# Minibinder mutations against a bacterial JAB1/MPN/MOV34 protein

A helical tryptophan set among histidines marks the site examined here, on a JAB1/MPN/MOV34 metalloenzyme domain-containing protein from candidate phyla bacteria. All structures and binding effects come from computation, and none is measured.

Target sequence, possibly a single domain: MALESAEMKTRKPVEKPIPTGDPKLRVKPVNVVDESDLPIFIHEKTLKEIIAYSRTDKTQELGGVLVGGYYVWKERPYVEIDSYLSARLGEGRSASFTFTHDAWHDIHQRLGDIDTKMLVGWHHTHPTFGCFLSSHDRFIQDNFFNLSWQVALVVDPCRNTLSFFQWRGNDVKDCGFYLVMK

Starting binder, 92 residues: MRELYVTLKLKGLAYIQFMINGDKAKVSLIPPPSKEEIKDLSDEELKEIAREIVEIIRKALKKLFKDEEKLEEFLKENYKRWLNYLRHERDQ

Computed backbone of the complex, before any changes:
């Protein structure tokens, strides 16, 4: 394999009013939200899409990527998730999910110009066995979602539970989030 | 704001994304090398690939880090990370 010289583009941090301050939006905390946590916002339409997808196959793990932005408002960083790309070429097994090379290539092509869209995290399912990050999931988190603002969403479509996970130092902890509704 | 987000677009389909906070950075490569590209490679060949990735990262970051010693520490950790990843993918 040979990597060619790269064309570098630098993005300055994007200022964007945090959704809790927008009078046109309803924002609901879900699970336990700690003030010291990175705030995670997900649009209701997107979460419904992810849950519906999670229910399409309960015999193996499914996965995909969370798309949106990493923003700052009044010096407080936050993540907003506004779309989802399923890993339709990913490899699901009864108790693991893997982003294959083909899955990554497909996601990259569907994402298009990365300057305007960011991979803010990933999602996968745990049919019947609850919401946590296994050692295999940690390998994925450590290698492909290792920026401090990149999160994980686990959905158990059989127990109808879900949880977000975020970085805390070199470890990953479960956390609450905000549901953004119109 | 103390954090700087940088995206480095490689020709073709690969991207290197990283965030810089003072003298620290984290990096992802998307997409990673394919399993077909690495499944038959020796450990020494995997080390060469990891070194190539690190050299691209070095060239991109040297203008952004002021402390060269901290840049070298980051590059050493990134080398270990990519080498461990490549070994894992080859051996599956």

The starting binder, which has no reliably modelled pose, serves as the first lead. All mutations are in the binder.

## Design 1: Glu3Gly, Met19Gly and Arg81Ala

Side chains are trimmed on strand 1, strand 2 and helix 2, respectively, where no contacts can yet be assigned. Predicted binding is reduced, and the pose remains uncertain. Glycine may destabilize the strands, but the three effects cannot be separated.

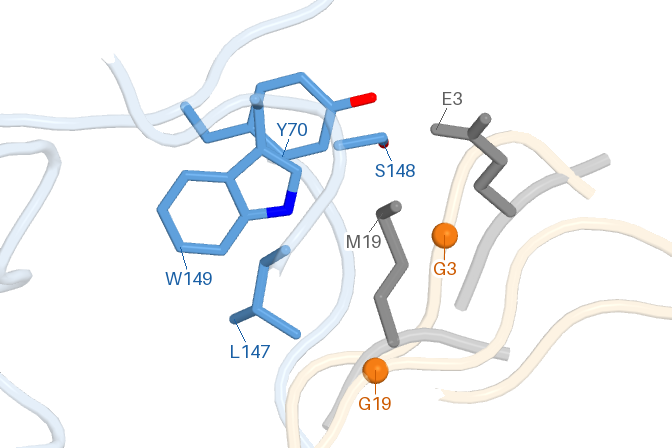
Met19Gly and Glu3Gly with target Tyr70, Leu147, Ser148 and Trp149; old side chains are gray, new ones orange and target residues blue. In every panel, a dashed line is a polar contact in that particular model; a bond that most other predictions lack is treated as absent in the text.

## Design 2: Glu52Leu

An acidic residue on helix 1, with no known partner, becomes hydrophobic. The design underperforms the current lead in silico. No dependable pose emerges to explain why.

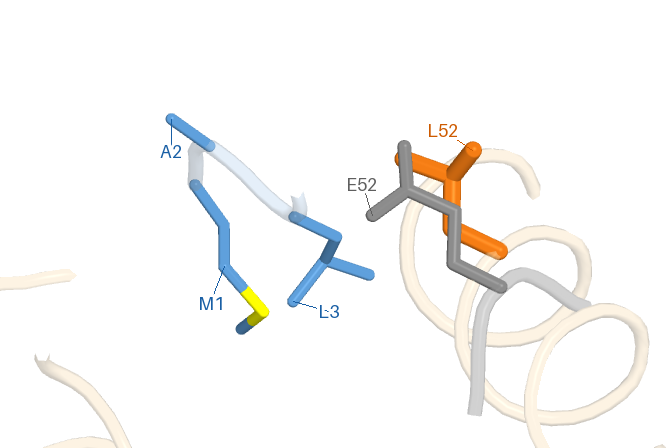
Glu52Leu with target Met1, Ala2 and Leu3.

## Design 3: Leu13Gln

Polar glutamine replaces a strand 2 leucine whose contacts are undefined. Predicted binding is essentially unchanged. The binder's placement is still unresolved, so the starting sequence remains the lead.

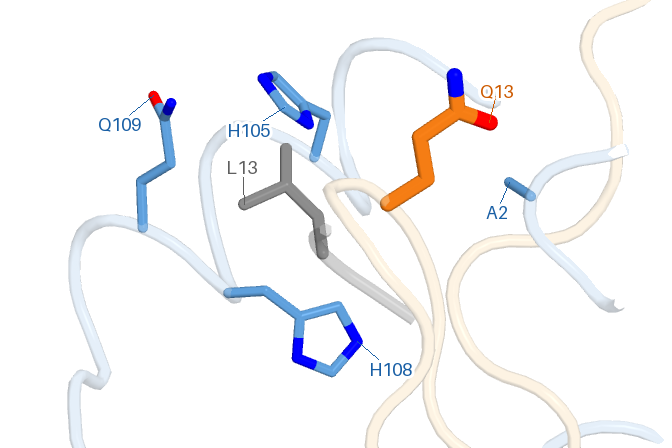
Leu13Gln with target Ala2, His105, His108 and Gln109.

## Design 4: Met19Glu

Met19 on strand 2, also without assigned contacts, gives way to a carboxylate. The modelled interaction gets stronger, and this design becomes the current lead. A defined pose appears, with Glu19 resting against target Leu147 and hydrogen bonding to the backbone and side chain of Ser148. These bonds, which methionine is poorly suited to make, probably anchor the binder to this loop.

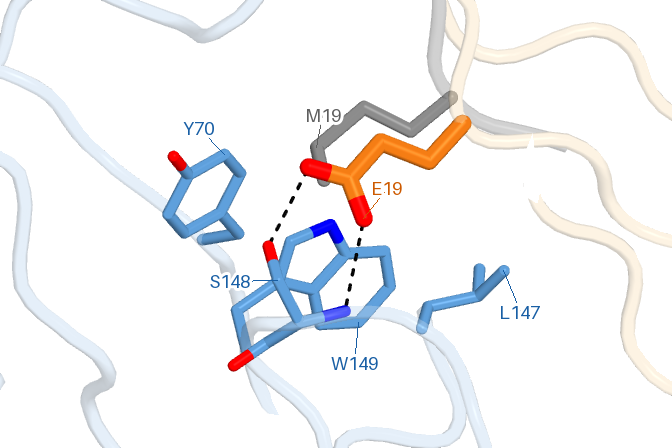
Met19Glu with target Tyr70, Leu147, Ser148 and Trp149.

## Design 5: Tyr85Phe

Tyr85 on helix 2 lies against target Phe139, Asn143 and Phe144. Removing its hydroxyl leaves predicted binding about the same, and the mutation is not kept. Phe85 touches the same residues, suggesting that the ring supplies the useful contact.

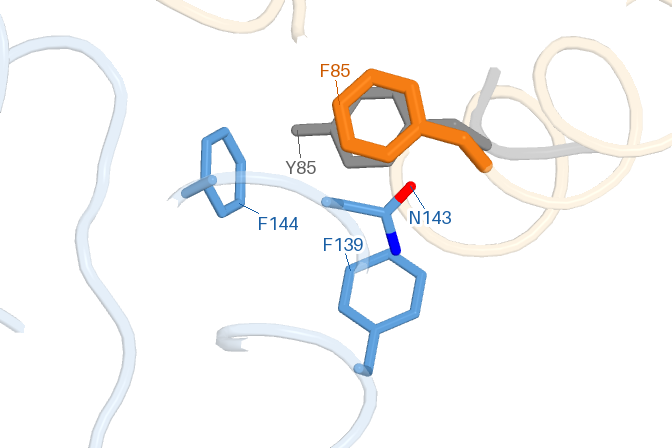
Tyr85Phe with target Phe139, Asn143 and Phe144.

## Design 6: Leu29His

Leu29 on strand 3 contacts target Asn143 and shares a backbone hydrogen bond with it. With histidine here, the modelled interaction hardly changes, and the current lead stands. His29 gives up Asn143 but meets target Phe144, which may compensate.

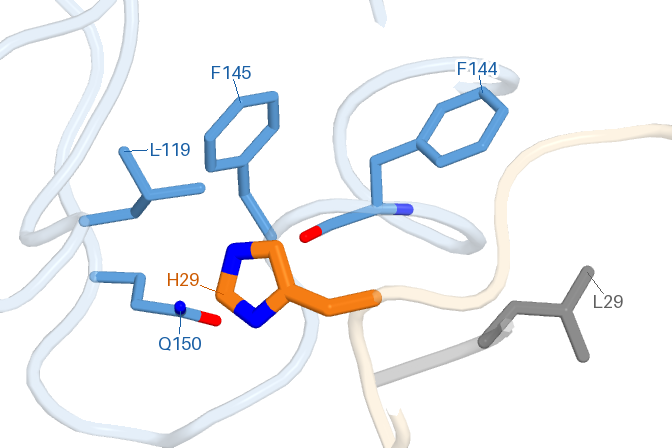
Leu29His with target Leu119, Phe144, Phe145 and Gln150, the old binder overlaid on the new pose.

## Design 7: Leu4Thr, Lys9Glu and Lys76Glu

On strand 1, Leu4 touches target Thr10 and Lys12, while Lys9 pairs its backbone with target Glu7. Lys76 on helix 2 has no consistent partner. The combination is predicted to impair binding, and the pose becomes unreliable. Repulsion between binder Glu9 and target Glu7 is plausible, as is lost leucine packing, but neither is isolated.

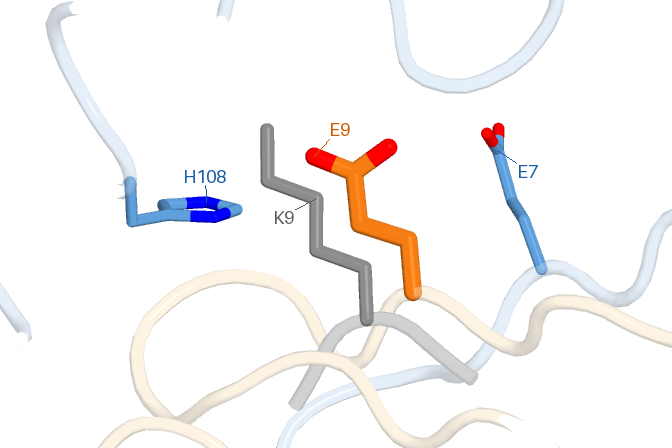
Lys9Glu with target Glu7 and His108.

## Design 8: Lys11Gln

Lys11, in the loop after strand 1, forms a backbone hydrogen bond with target Ser5. The glutamine variant is predicted to bind more weakly and has no settled pose. Glutamine could make the same backbone bond, so the loss may reflect removal of a positive charge near target Glu4.

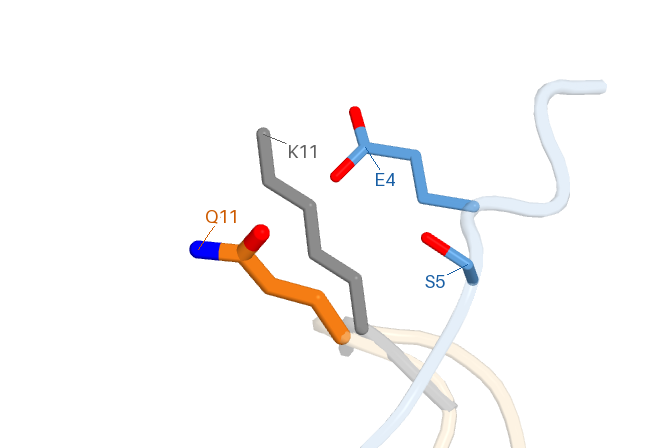
Lys11Gln with target Glu4 and Ser5.

## Design 9: Tyr85Trp

A larger ring replaces the tyrosine that meets target Phe139, Asn143 and Phe144. The modelled interaction gets weaker, and the binder can no longer be placed with confidence. Since phenylalanine is tolerated, the indole is probably too bulky.

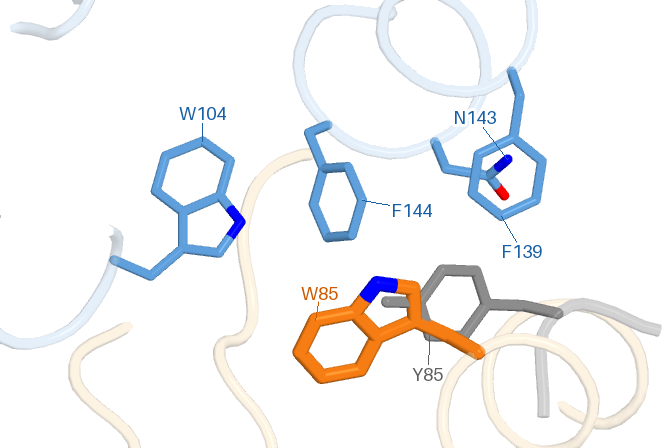
Tyr85Trp with target Trp104, Phe139, Asn143 and Phe144.

## Design 10: Glu3Phe, Ala14Asn and Glu19Ile

Glu3 touches target Pro13 and hydrogen bonds to Tyr70. On strand 2, Ala14 contacts target His108, and Glu19 engages target Leu147 and Ser148. Predicted binding is sharply reduced, with no reliable pose left. Isoleucine cannot reproduce the Ser148 hydrogen bonds, a likely contributor, although the other mutations may share responsibility.

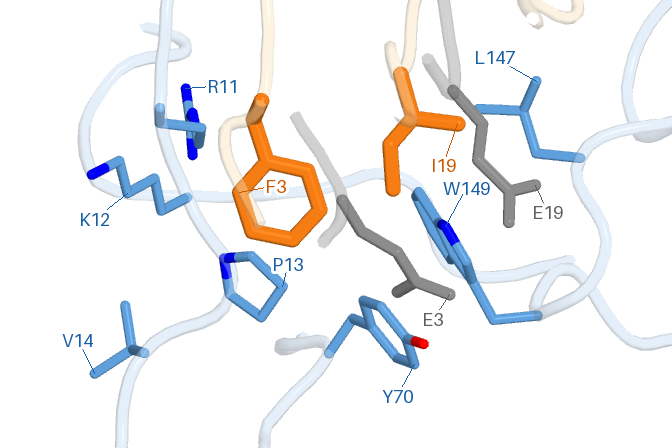
Glu3Phe and Glu19Ile with target Pro13, Tyr70, Leu147 and Trp149, the variant overlaid on the earlier pose.

## Design 11: Tyr5Leu, Val27Ala and Tyr85Phe

Tyr5 on strand 1 pairs its backbone with target Arg11 and touches Arg11, Lys12, Pro13, Tyr70 and Trp149. The backbone of Val27 on strand 3 bonds to target Asn146, and Tyr85 sits at the target's Phe139/Phe144 patch.

This design outperforms the current lead in silico, and all three mutations are carried forward. Leu5 retains the backbone bond and the packing against Tyr70 and Trp149, Ala27 keeps its bond, and Phe85 stays on both phenylalanines. Tyr85Phe alone was neutral, which points toward the smaller side chains at 5 or 27 without distinguishing them.

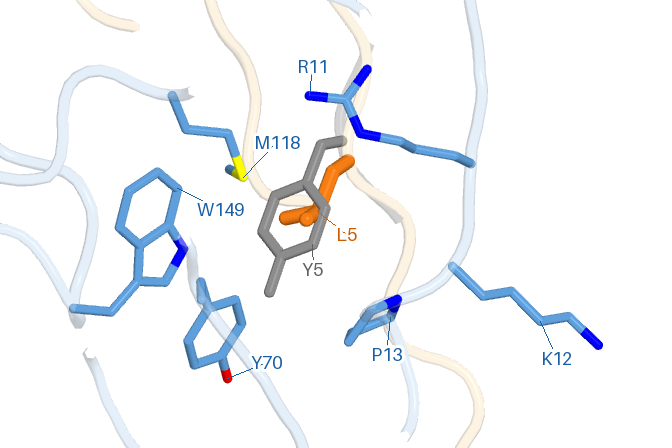
Tyr5Leu with target Arg11, Pro13, Tyr70 and Trp149.

## Design 12: Glu19Asp

The side chain that hydrogen bonds to target Ser148 and its backbone is shortened by one carbon. Predicted binding is reduced. Asp19 bonds to the side chains of target Ser148 and Trp149 but misses the Ser148 backbone, and binder Leu29 loses its hold on target Asn143. Reach therefore appears to matter as well as charge.

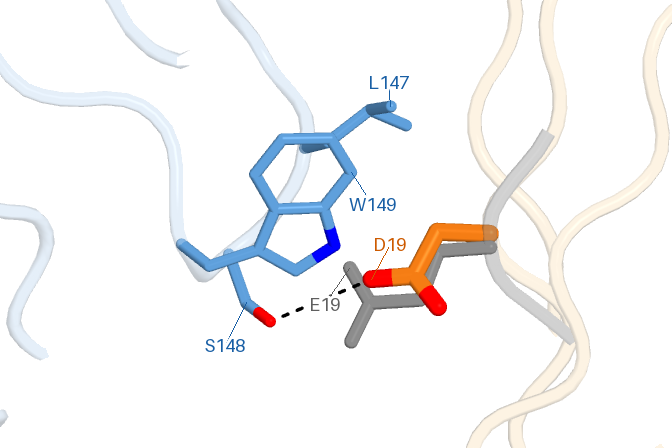
Glu19Asp with target Leu147, Ser148 and Trp149.

## Design 13: Glu3Thr, Lys26Arg and Leu29Ile

Glu3 contacts target Pro13 and Tyr70. On strand 3, Lys26 only grazes target Asn146, Leu147 and Gly169, while Leu29 meets target Asn143 and Phe144.

The variant is predicted to bind more tightly and becomes the current lead. Arg26 hydrogen bonds to the target's Asn146 side chain and the backbones of Asn146 and Gly169, and lies along Leu147 and Ser148. Thr3 keeps only Pro13, and Ile29 preserves the Asn143 backbone bond and Phe144 contact. Arginine's multiple donors offer a plausible explanation, though the mutation is not tested alone.

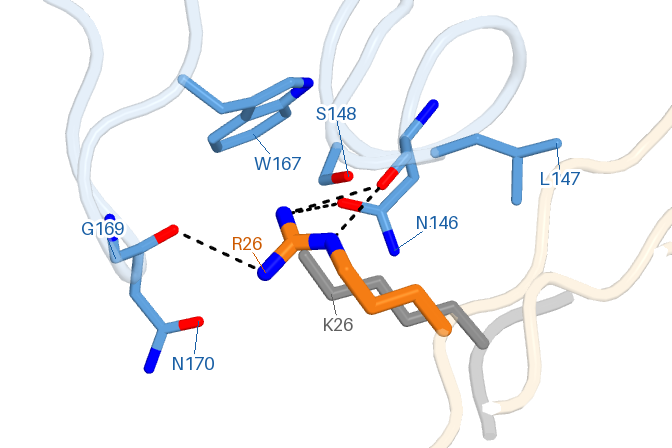
Lys26Arg with target Asn146, Leu147, Ser148 and Gly169.

## Design 14: Leu5Tyr

Tyrosine returns in place of Leu5, which now touches target Arg11, Pro13, Tyr70 and Trp149. The reversion underperforms in silico. Tyr5 keeps the backbone bond to Arg11 and even adds a hydrogen bond to Trp149, though it loses packing against Arg11. The compact leucine may simply fit better, which supports a role for it in Design 11.

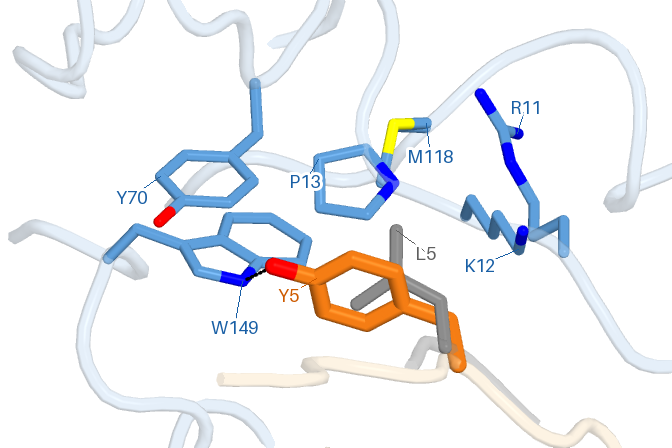
Leu5Tyr with target Arg11, Pro13, Tyr70 and Trp149.

## Design 15: Leu13Phe

Leu13 on strand 2 rests against target Leu3. An aromatic ring here is predicted to improve binding, and the mutation is retained. Phe13 contacts target His101 and His105, perhaps benefiting from its broader surface. The neutral result for glutamine came from a binder with no defined pose and offers little comparison.

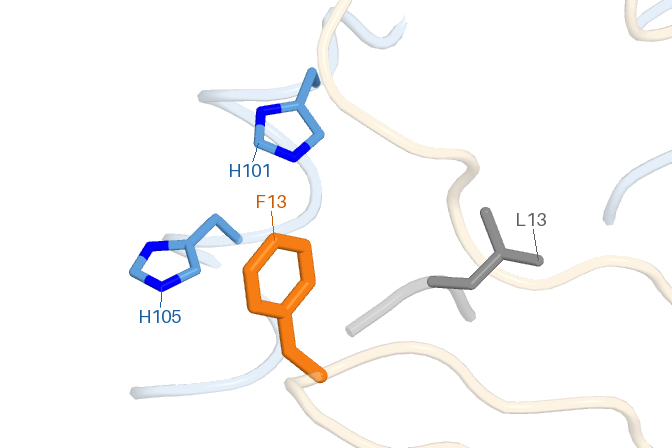
Leu13Phe with target His101 and His105, the old binder overlaid on the new pose.

## Design 16: Pro31Glu

Pro31 on strand 3 lies against target Trp104 and His108. With glutamate, predicted binding is greatly improved, and this design takes the lead. Glu31 touches only His108, so its own contacts do not explain the gain. Elsewhere, binder Lys9 and Lys11 gain backbone bonds to target Ala6 and Glu4, respectively, and Phe13 leaves the histidines for the target's N-terminus. Removing proline may relax the strand and permit this rearrangement.

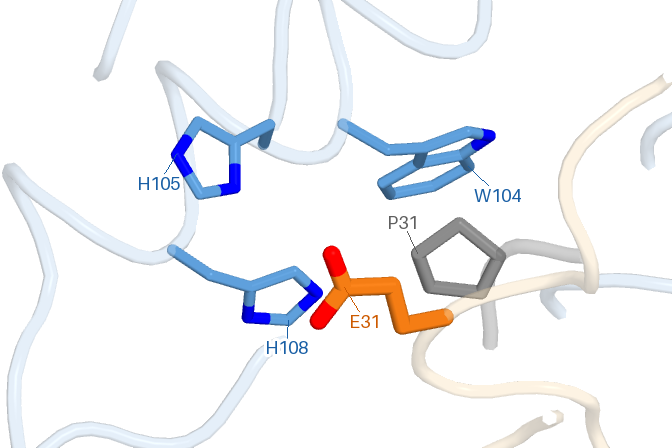
Pro31Glu with target Trp104, His105 and His108.

## The best design

Design 16 ranks highest, with a confidently modelled interface and far stronger predicted binding than the start. It carries Glu3Thr, Tyr5Leu, Leu13Phe, Met19Glu, Lys26Arg, Val27Ala, Leu29Ile, Pro31Glu and Tyr85Phe.

Its sequence is: MRTLLVTLKLKGFAYIQFEINGDKARASIIEPPSKEEIKDLSDEELKEIAREIVEIIRKALKKLFKDEEKLEEFLKENYKRWLNFLRHERDQ

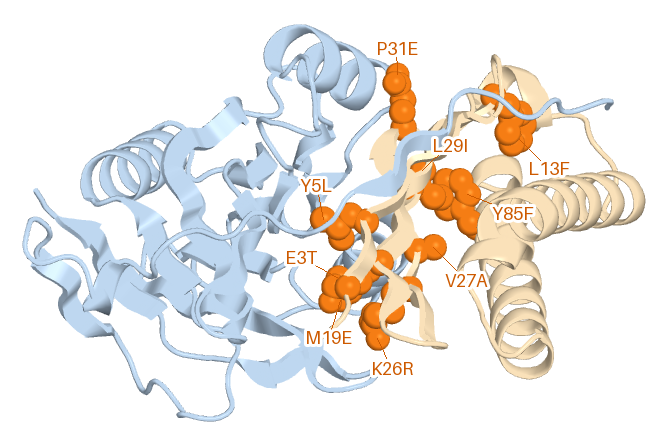
The whole final complex, with the target pale blue, the binder pale orange and side chains that differ from the start as orange spheres.

## What the predictions favor

The models favor a binder whose first strand and following loop pair with the target's N-terminal backbone from Glu4 to Arg11. Along this stretch, leucine suits binder position 5 beside target Trp149, and lysines are best retained at 11 and probably at 9, which forms a salt bridge with target Glu7. Phenylalanine is preferred to leucine at 13, finally resting on target Met1 and Leu3.

The target loop from Asn146 to Ser148 favors long polar side chains: glutamate at binder position 19 and probably arginine at 26. Binder strand 3 adds backbone bonds to target Asn143, Asn146 and His108, with glutamate strongly preferred to proline at 31. The target's Phe139/Phe144 patch accepts phenylalanine or tyrosine at 85, supported by binder Ile29 against Phe144.

The predictions argue against aspartate at 19, tyrosine at 5, glutamine at 11, tryptophan at 85 and, on weaker structural evidence, leucine at 52. Strand glycines, glutamate at 9 and isoleucine at 19 are also suspect, though each appears only alongside other mutations.